Redesigning a nanobody against a DUF5655 protein

The target is a DUF5655 domain-containing protein from Eubacteriales, possibly just one domain of it: MDVLRFFDRRPRELELYQAFAAKVLAARPDTHIRVLKSQITLENRHGFAFVSLPRRKVGEPSVVVSIGLPYRISSPRIWMAVEPYPNRWTHHLLLSDETQLDAELMGWITEAAAFAAAK

The starting nanobody, numbered sequentially along its chain: EVQLVESGGGLVQPGGSLRLSCAASGVTFSTFLMGWFRQAPGKGREFVATHVRLVSGSRTNYADSVKGRFTISRDNAGNSVYLQMNSLRAEDTAVYYCLFHPLYGSSGYRTTGYWGQGTQVTVSS

The two are predicted to dock like this:
């Protein structure tokens, strides 16, 4: 399986991805999943959320969740934000524990999905 | 191809119980999500419960409207999911649909979930 290969020898990261994907699917059961070389894409008409592995060493097993929005989120949870095109912000968060899959994060996922569907 | 067979729906009085079943066949994946959604007449399809098998156990999620009354469970051998529905109310009346989602994609291909045909639950005096 491409997801199992993506998380080879990373069982905690796999569990974090599965927990994240399950929450997204509970809200958006028609979400499509695509596995690429360096990221997993959750998409409707376009990708709205992305899961990848941290490129720098972090203190505990984690995945990076990335979210596309037309504006910059102002929150300390945003580890890094990049604007590759005008009015298109990519936000990166670390996910290291399932309690971080809270209403705030799921609210940003909702907005990201609406933004992607409107493109 | 994955096929889903739902059963266990019916007519029940308020306060009663039903147990829904959904059997998945044609499954070749080691990781997948199963769950239940419902649709009342004239309304959109609404989340009820999901179950995903993890390396360390399982994870369940419930809609707030059913917490404490409904329990999702999963059969180890048969790739079946069950929904035990207790303390049923009139507002639980709906067609209940089983969802199967593999939670993975083939390289470059998009994957989506599979739906059953639905089973009717009617809660009425």

All structures and binding effects described here come from computational prediction, and none has been measured.

The first candidate carries p.Tyr109Glu in the nanobody's CDR3 loop, where the tyrosine only grazes target Ile33 and Arg34. It performs on a par with the starting design in silico, so that design remains the current lead. Glutamate is just as loosely engaged, forming no salt bridge with the arginine.

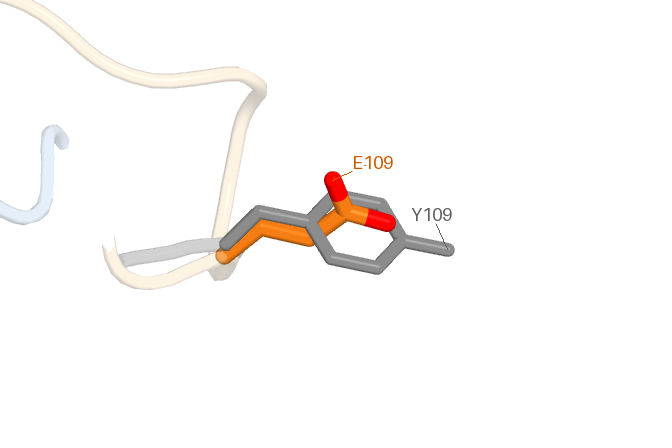
Position 109 with p.Tyr109Glu and no target residue near enough to draw; close-ups show the old side chain in gray, the new in orange and target residues in blue. Dashes in these pictures mark polar contacts in a single prediction; the text goes by what most predictions agree on, which may be fewer bonds.

Next come p.Gly57Arg in CDR2 and p.His101Trp and p.Thr111Val in CDR3. Gly57 has no stable contact, His101 rests against target Leu25 and Ile33 and hydrogen-bonds to the target's Thr31 backbone, and Thr111 hydrogen-bonds to the Ile33 backbone. The trio underperforms badly in silico. Arg57 forms salt bridges with target Glu15 and Glu98 but lies near the like-charged Arg12. Trp101 loses the hydrogen bond, Val111 keeps only the backbone pairing, and backbone bonds from binder Ser56 and Leu103 disappear. Added bulk may disturb the fit, though no single substitution can be blamed.

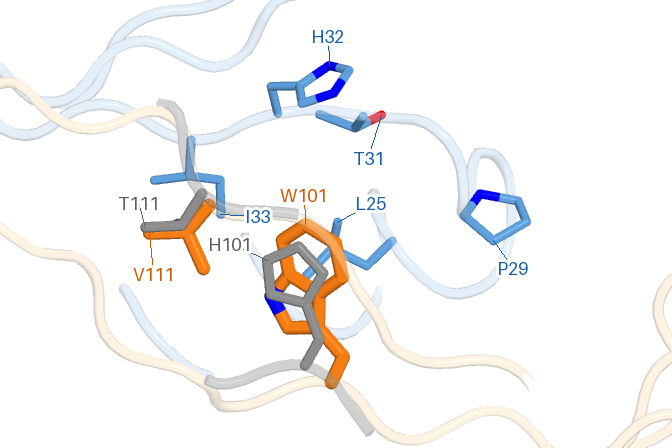
The substitutions p.His101Trp and p.Thr111Val beside target Leu25, Thr31, His32 and Ile33.

Another candidate combines p.Ser30Lys in CDR1 with p.Gly105Arg and p.Arg110Ser in CDR3. Ser30 brushes target Leu4, and Gly105 lies lightly against Asp2, Val3, Ile33 and Val35. Arg110 leans on target His32, Arg34 and Glu43, with a salt bridge to Glu43 and a hydrogen bond to the Asn44 backbone. In silico, this one underperforms by a wide margin, and no reliable binding position is predicted. Removing the well-connected arginine and crowding the glycine's spot are both plausible causes.

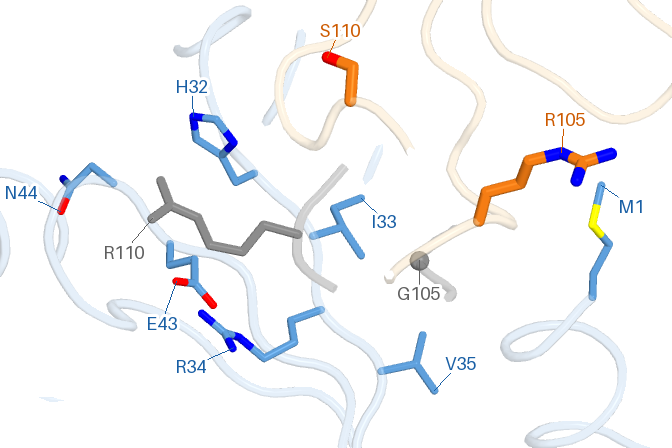
The substitutions p.Arg110Ser and p.Gly105Arg, overlaid on the earlier pose near target Ile33, Arg34, Val35 and Glu43.

The following set is p.Phe29Tyr in CDR1, p.Arg59Thr in CDR2 and p.Leu103Ser in CDR3. Phe29 skims target Met1, Arg59 contacts Ala19 and makes a salt bridge with Glu98, and Leu103 hydrogen-bonds through its backbone to Tyr17. Together they underperform in silico. Ser103 keeps the backbone bond, but neither Tyr29 nor Thr59 holds a contact. Losing the arginine's reach may matter, although it is not tested separately.

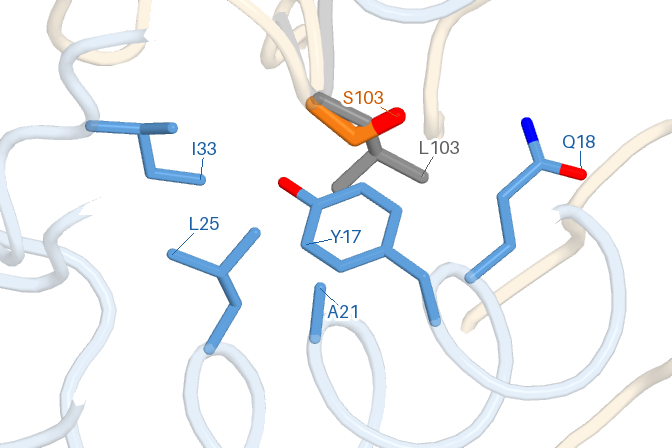
The substitution p.Leu103Ser among target Tyr17, Gln18, Ala21, Leu25 and Ile33.

Leu103, with its backbone bond to target Tyr17, is then changed alone by p.Leu103Tyr. The candidate underperforms the current lead in silico. The ring settles against target Val3 and Tyr17, but the backbone bond goes, as does the one from binder Ser56 to target Glu15. CDR2 picks up contacts with Gln18 instead, suggesting that the larger residue shifts the nanobody's seating.

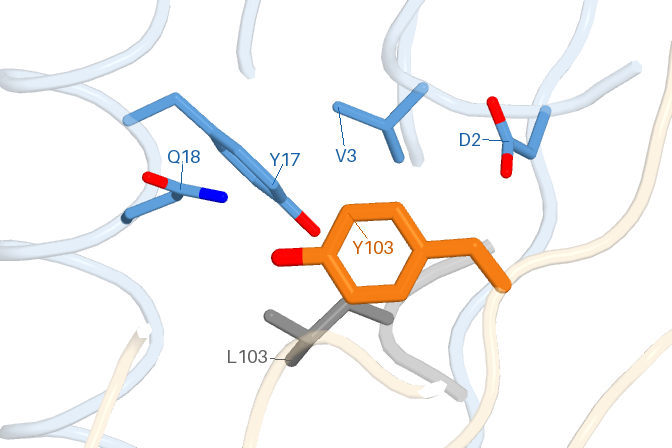
The substitution p.Leu103Tyr near target Asp2, Val3, Tyr17 and Gln18, with the old binder overlaid on the new pose.

With p.His101Gly, the binder gives up the ring that lies on target Leu25 and Ile33 and hydrogen-bonds to the Thr31 backbone. The result underperforms severely in silico, with no dependable pose. Glycine probably leaves this hydrophobic patch uncovered, and may also loosen the base of CDR3.

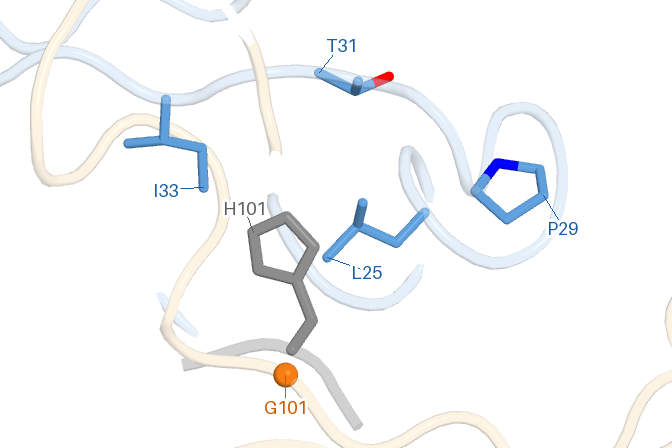
The substitution p.His101Gly, overlaid on the earlier pose beside target Leu25, Pro29, Thr31 and Ile33.

The substitution p.Gly105Trp replaces the glycine that skirts target Asp2, Val3, Ile33 and Val35. It underperforms heavily in silico. Tryptophan makes only glancing contacts, while binder Gly108 loses its backbone pairing with target Val35, Arg110 comes off Arg34, and Thr111 loses its side-chain bond to Ile33. The bulky ring seems to pry CDR3 from the target's strand.

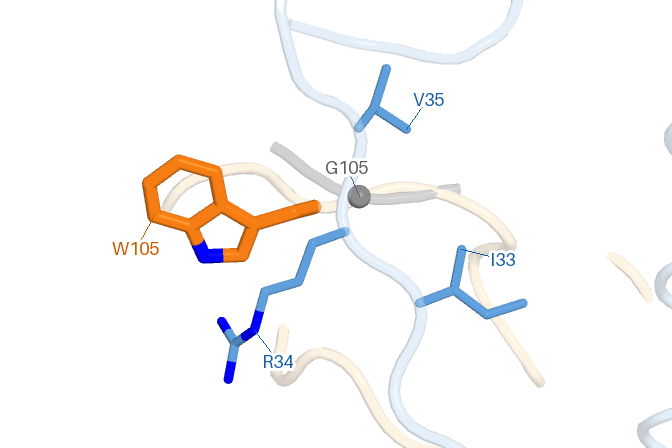
The substitution p.Gly105Trp next to target Ile33, Arg34 and Val35.

In CDR1, p.Ser30Ile changes the serine that brushes target Leu4. Performance in silico is essentially unchanged. Isoleucine does nestle against Leu4, but that hydrophobic contact apparently adds little, and the serine stays.

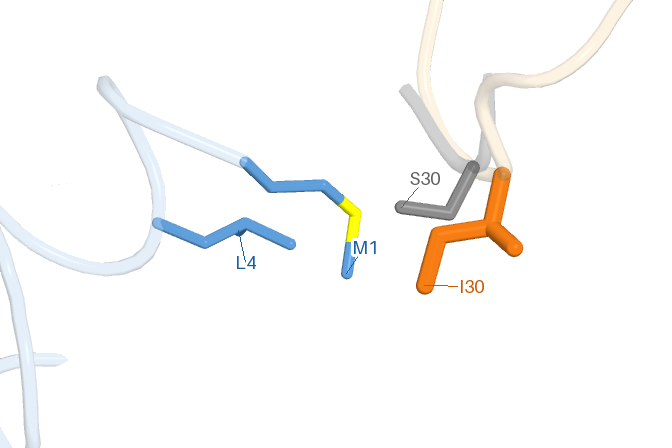
The substitution p.Ser30Ile beside target Met1 and Leu4.

A further candidate joins p.Leu54Lys and p.Val55Asp in CDR2 to p.Tyr104Pro in CDR3. Leu54 lies against target Glu15 and Gln18, Val55 touches Glu15 and bonds to it through its backbone, and Tyr104 contacts Val3. This combination underperforms sharply in silico and cannot be placed confidently on the target. Aspartate could repel Glu15, lysine gives up leucine's branched nonpolar surface, and proline could reshape CDR3, but their effects cannot be separated.

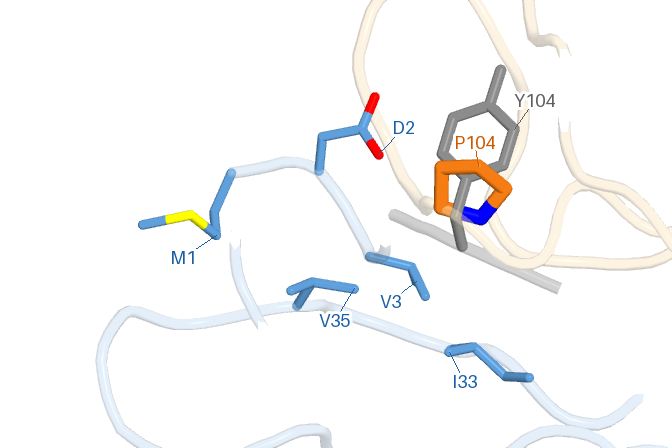
The substitution p.Tyr104Pro with target Asp2, Val3, Ile33 and Val35.

Back in CDR1, p.Thr31Ile alters a threonine in faint contact with target Leu4 and Gln18. It outperforms the starting design in silico and becomes the current lead. Ile31 sits against target Val3 and Leu4, and binder Val52 now meets Gln18. Isoleucine keeps threonine's branched shape while trading the hydroxyl for hydrocarbon, which likely suits these nonpolar neighbors.

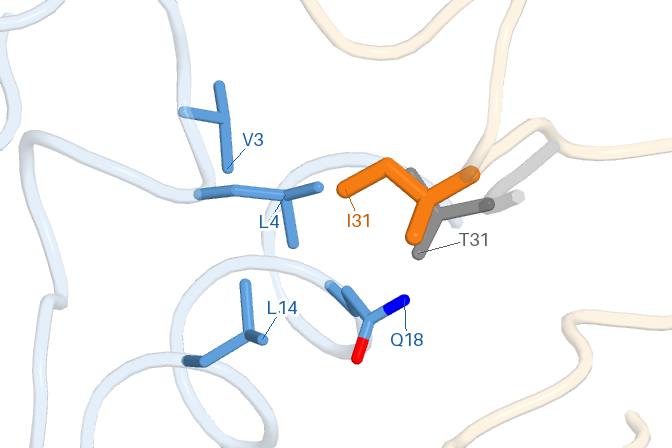
The substitution p.Thr31Ile among target Val3, Leu4, Leu14 and Gln18.

On this background, p.Ser106Gly trims a CDR3 serine that just reaches target Met1 and Val35. The candidate roughly ties the current lead in silico and is not kept. Glycine has no stable contact, so the serine was probably contributing little.

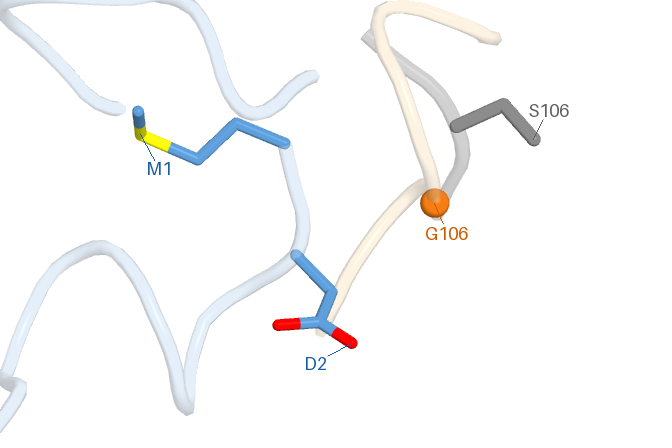
The substitution p.Ser106Gly near target Met1 and Asp2.

The same p.Ser106Gly is then combined with p.Thr111Val and p.Thr112Ser. Besides Ser106's light contacts, these affect Thr111, which pairs backbones with target Ile33, and Thr112, which rests on His32. In silico the candidate outperforms the current lead, and all three substitutions carry forward. Val111 keeps the pairing and adds side-chain contact with Ile33, while Ser112 still meets His32. Valine is well suited to strands and to a hydrophobic partner, making it a plausible contributor. It is never tested alone, however, and it also appeared in an earlier combination that fared badly.

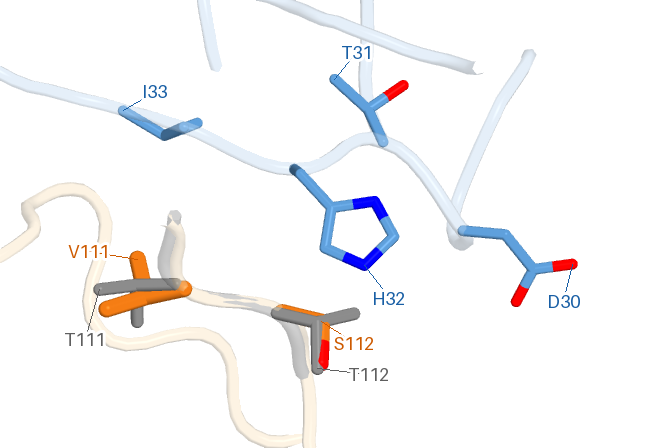
The substitutions p.Thr111Val and p.Thr112Ser along target Asp30, Thr31, His32 and Ile33.

In CDR2, p.Arg53Pro replaces an arginine whose backbone hydrogen-bonds to target Gln18. This candidate underperforms in silico. The bond survives, so the contacts do not explain the drop. Proline's rigid ring may strain the loop.

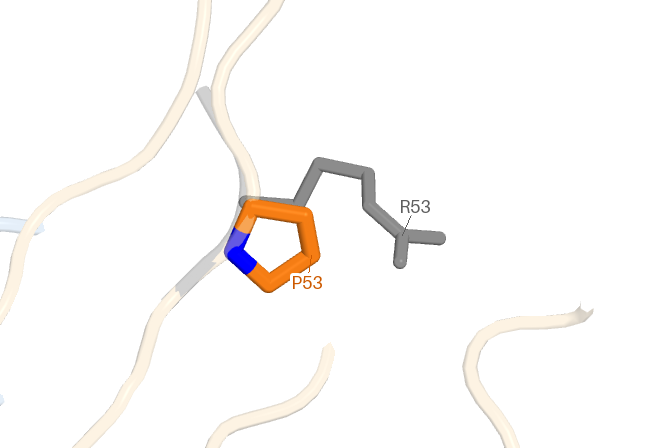
The substitution p.Arg53Pro, with no target residue near enough to draw.

The substitution p.Tyr109Glu returns on the current lead, where the tyrosine still only grazes target Ile33 and Arg34. Again there is no real difference in silico, and it is set aside. Glutamate remains peripheral, and binder Val111 loses its side-chain contact with Ile33 at no evident cost, a reason not to lean too hard on that contact as an explanation.

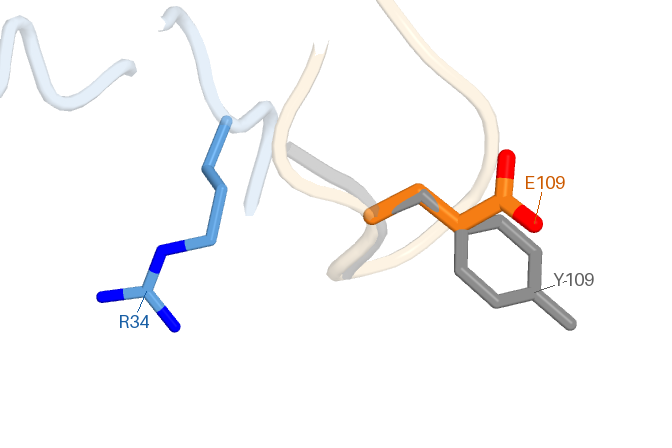
The substitution p.Tyr109Glu beside target Arg34.

Next, p.His101Phe revisits the histidine that covers target Leu25 and Ile33 and bonds to the Thr31 backbone. It matches the current lead in silico, and histidine is retained. Phenylalanine cannot make the hydrogen bond, but lies against all three residues. Elsewhere, binder Ile31 gains contact with target Leu14 and Val111's side chain leaves Ile33. Set beside the glycine result, this suggests that filling the site with a modest ring matters more than the hydrogen bond.

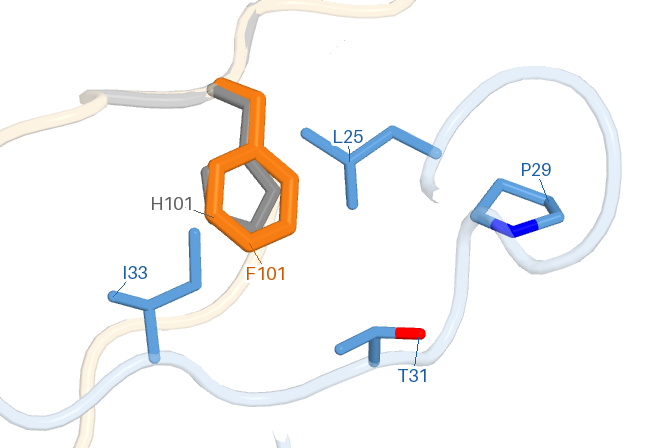
The substitution p.His101Phe against target Leu25, Pro29, Thr31 and Ile33.

Another candidate pairs p.His101Tyr with the reversions p.Gly106Ser and p.Ser112Thr. His101 has the contacts just described, Gly106 skims target Met1 and Val35, and Ser112 rests on His32. The set underperforms in silico. Tyr101 covers the same patch and hydrogen-bonds to the backbones of target Thr31 and Ile33, and the reverted residues keep their contacts. However, binder Arg59 comes off target Ala19 and Val111's side chain comes off Ile33. Tyrosine may be too long here, or the reversions may undo part of the earlier gain.

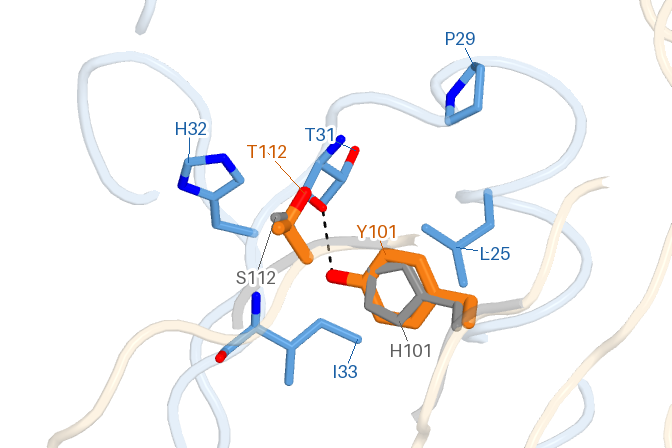
The substitutions p.His101Tyr and p.Ser112Thr near target Leu25, Thr31, His32 and Ile33.

In CDR1, p.Phe32Leu changes a residue with no lasting target contact. The candidate comes out about level in silico and is not adopted. Leu32 reaches target Gln18, and CDR2 gains contacts with Leu14, Ala19 and Ala22. Meanwhile binder Ile31 loses Leu4 and Gln18, and Val52 loses Gln18, so gains and losses appear to cancel.

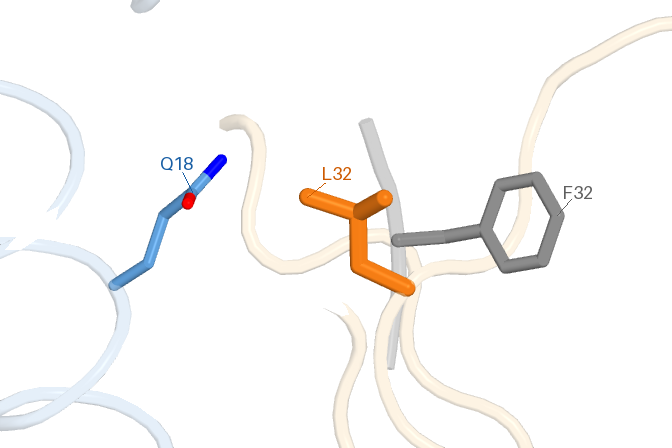
The substitution p.Phe32Leu beside target Gln18.

In CDR3, p.Ser107Tyr enlarges a serine that now makes only slight contact with target Met1 and Val35. It outperforms the current lead in silico and takes its place. The ring lies against target Leu36 and Lys37, probably gaining nonpolar contact with the leucine and the lysine's hydrocarbon stem. The improvement comes even though binder Arg59 loses its salt bridge with target Glu98.

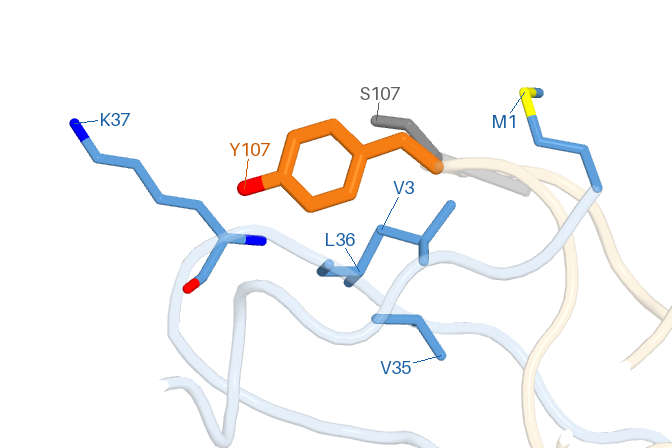
The substitution p.Ser107Tyr with target Met1, Val3, Val35, Leu36 and Lys37.

That candidate is the best overall, carrying p.Thr31Ile, p.Ser106Gly, p.Ser107Tyr, p.Thr111Val and p.Thr112Ser. It far outperforms the starting nanobody in silico, and its interface is predicted with confidence.

Its sequence is: EVQLVESGGGLVQPGGSLRLSCAASGVTFSIFLMGWFRQAPGKGREFVATHVRLVSGSRTNYADSVKGRFTISRDNAGNSVYLQMNSLRAEDTAVYYCLFHPLYGGYGYRVSGYWGQGTQVTVSS

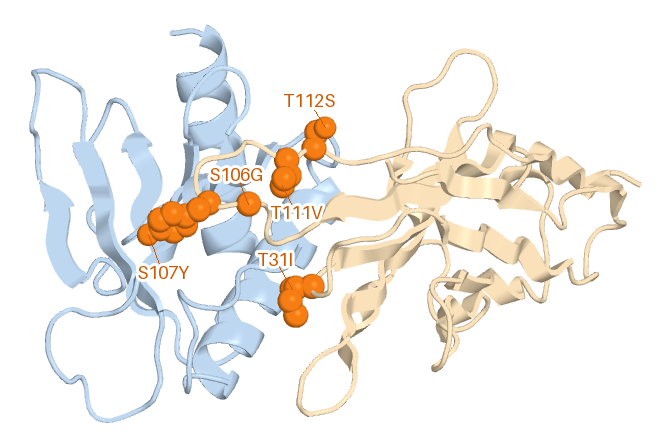
The whole final complex, with the target in pale blue, the binder in pale orange and side chains that differ from the start as orange spheres.

For this target, the predictions favor a CDR3 that runs along the strand from His32 to Val35, with binder Gly108 and Val111 pairing backbones with target Val35 and Ile33. They favor histidine or phenylalanine at binder position 101 over target Leu25 and Ile33, glycine at 105, and tyrosine at 107 to reach target Leu36 and Lys37. Arg110, bridging to target Glu43, and Tyr104, which ends up against target Leu4, Phe7, Val35 and Ile40, look worth keeping, though each was changed only alongside other residues.

Along the target's helix, the modelled interface relies on binder residues 53 to 56 at Glu15 and Gln18, and on Leu103 at Tyr17. Isoleucine is favored at binder position 31, although its contact shifts from Val3 and Leu4 to Gln18 in the final model. Binder Leu33, Phe37, Phe47 and Trp115, never varied, provide nonpolar cover for target Ala22, Leu25, Ala26 and Pro29. The substitutions tried singly at binder positions 30, 32, 106 and 109 make little predicted difference.

The predictions argue against emptying position 101, adding bulk at 103 or 105, or placing proline at 53, and more tentatively against larger rings at 101 or new charges at 54 and 55. Extra salt bridges and hydrogen bonds do not guarantee stronger predicted binding. The favored designs add nonpolar contact while leaving the backbone pairing with the target intact.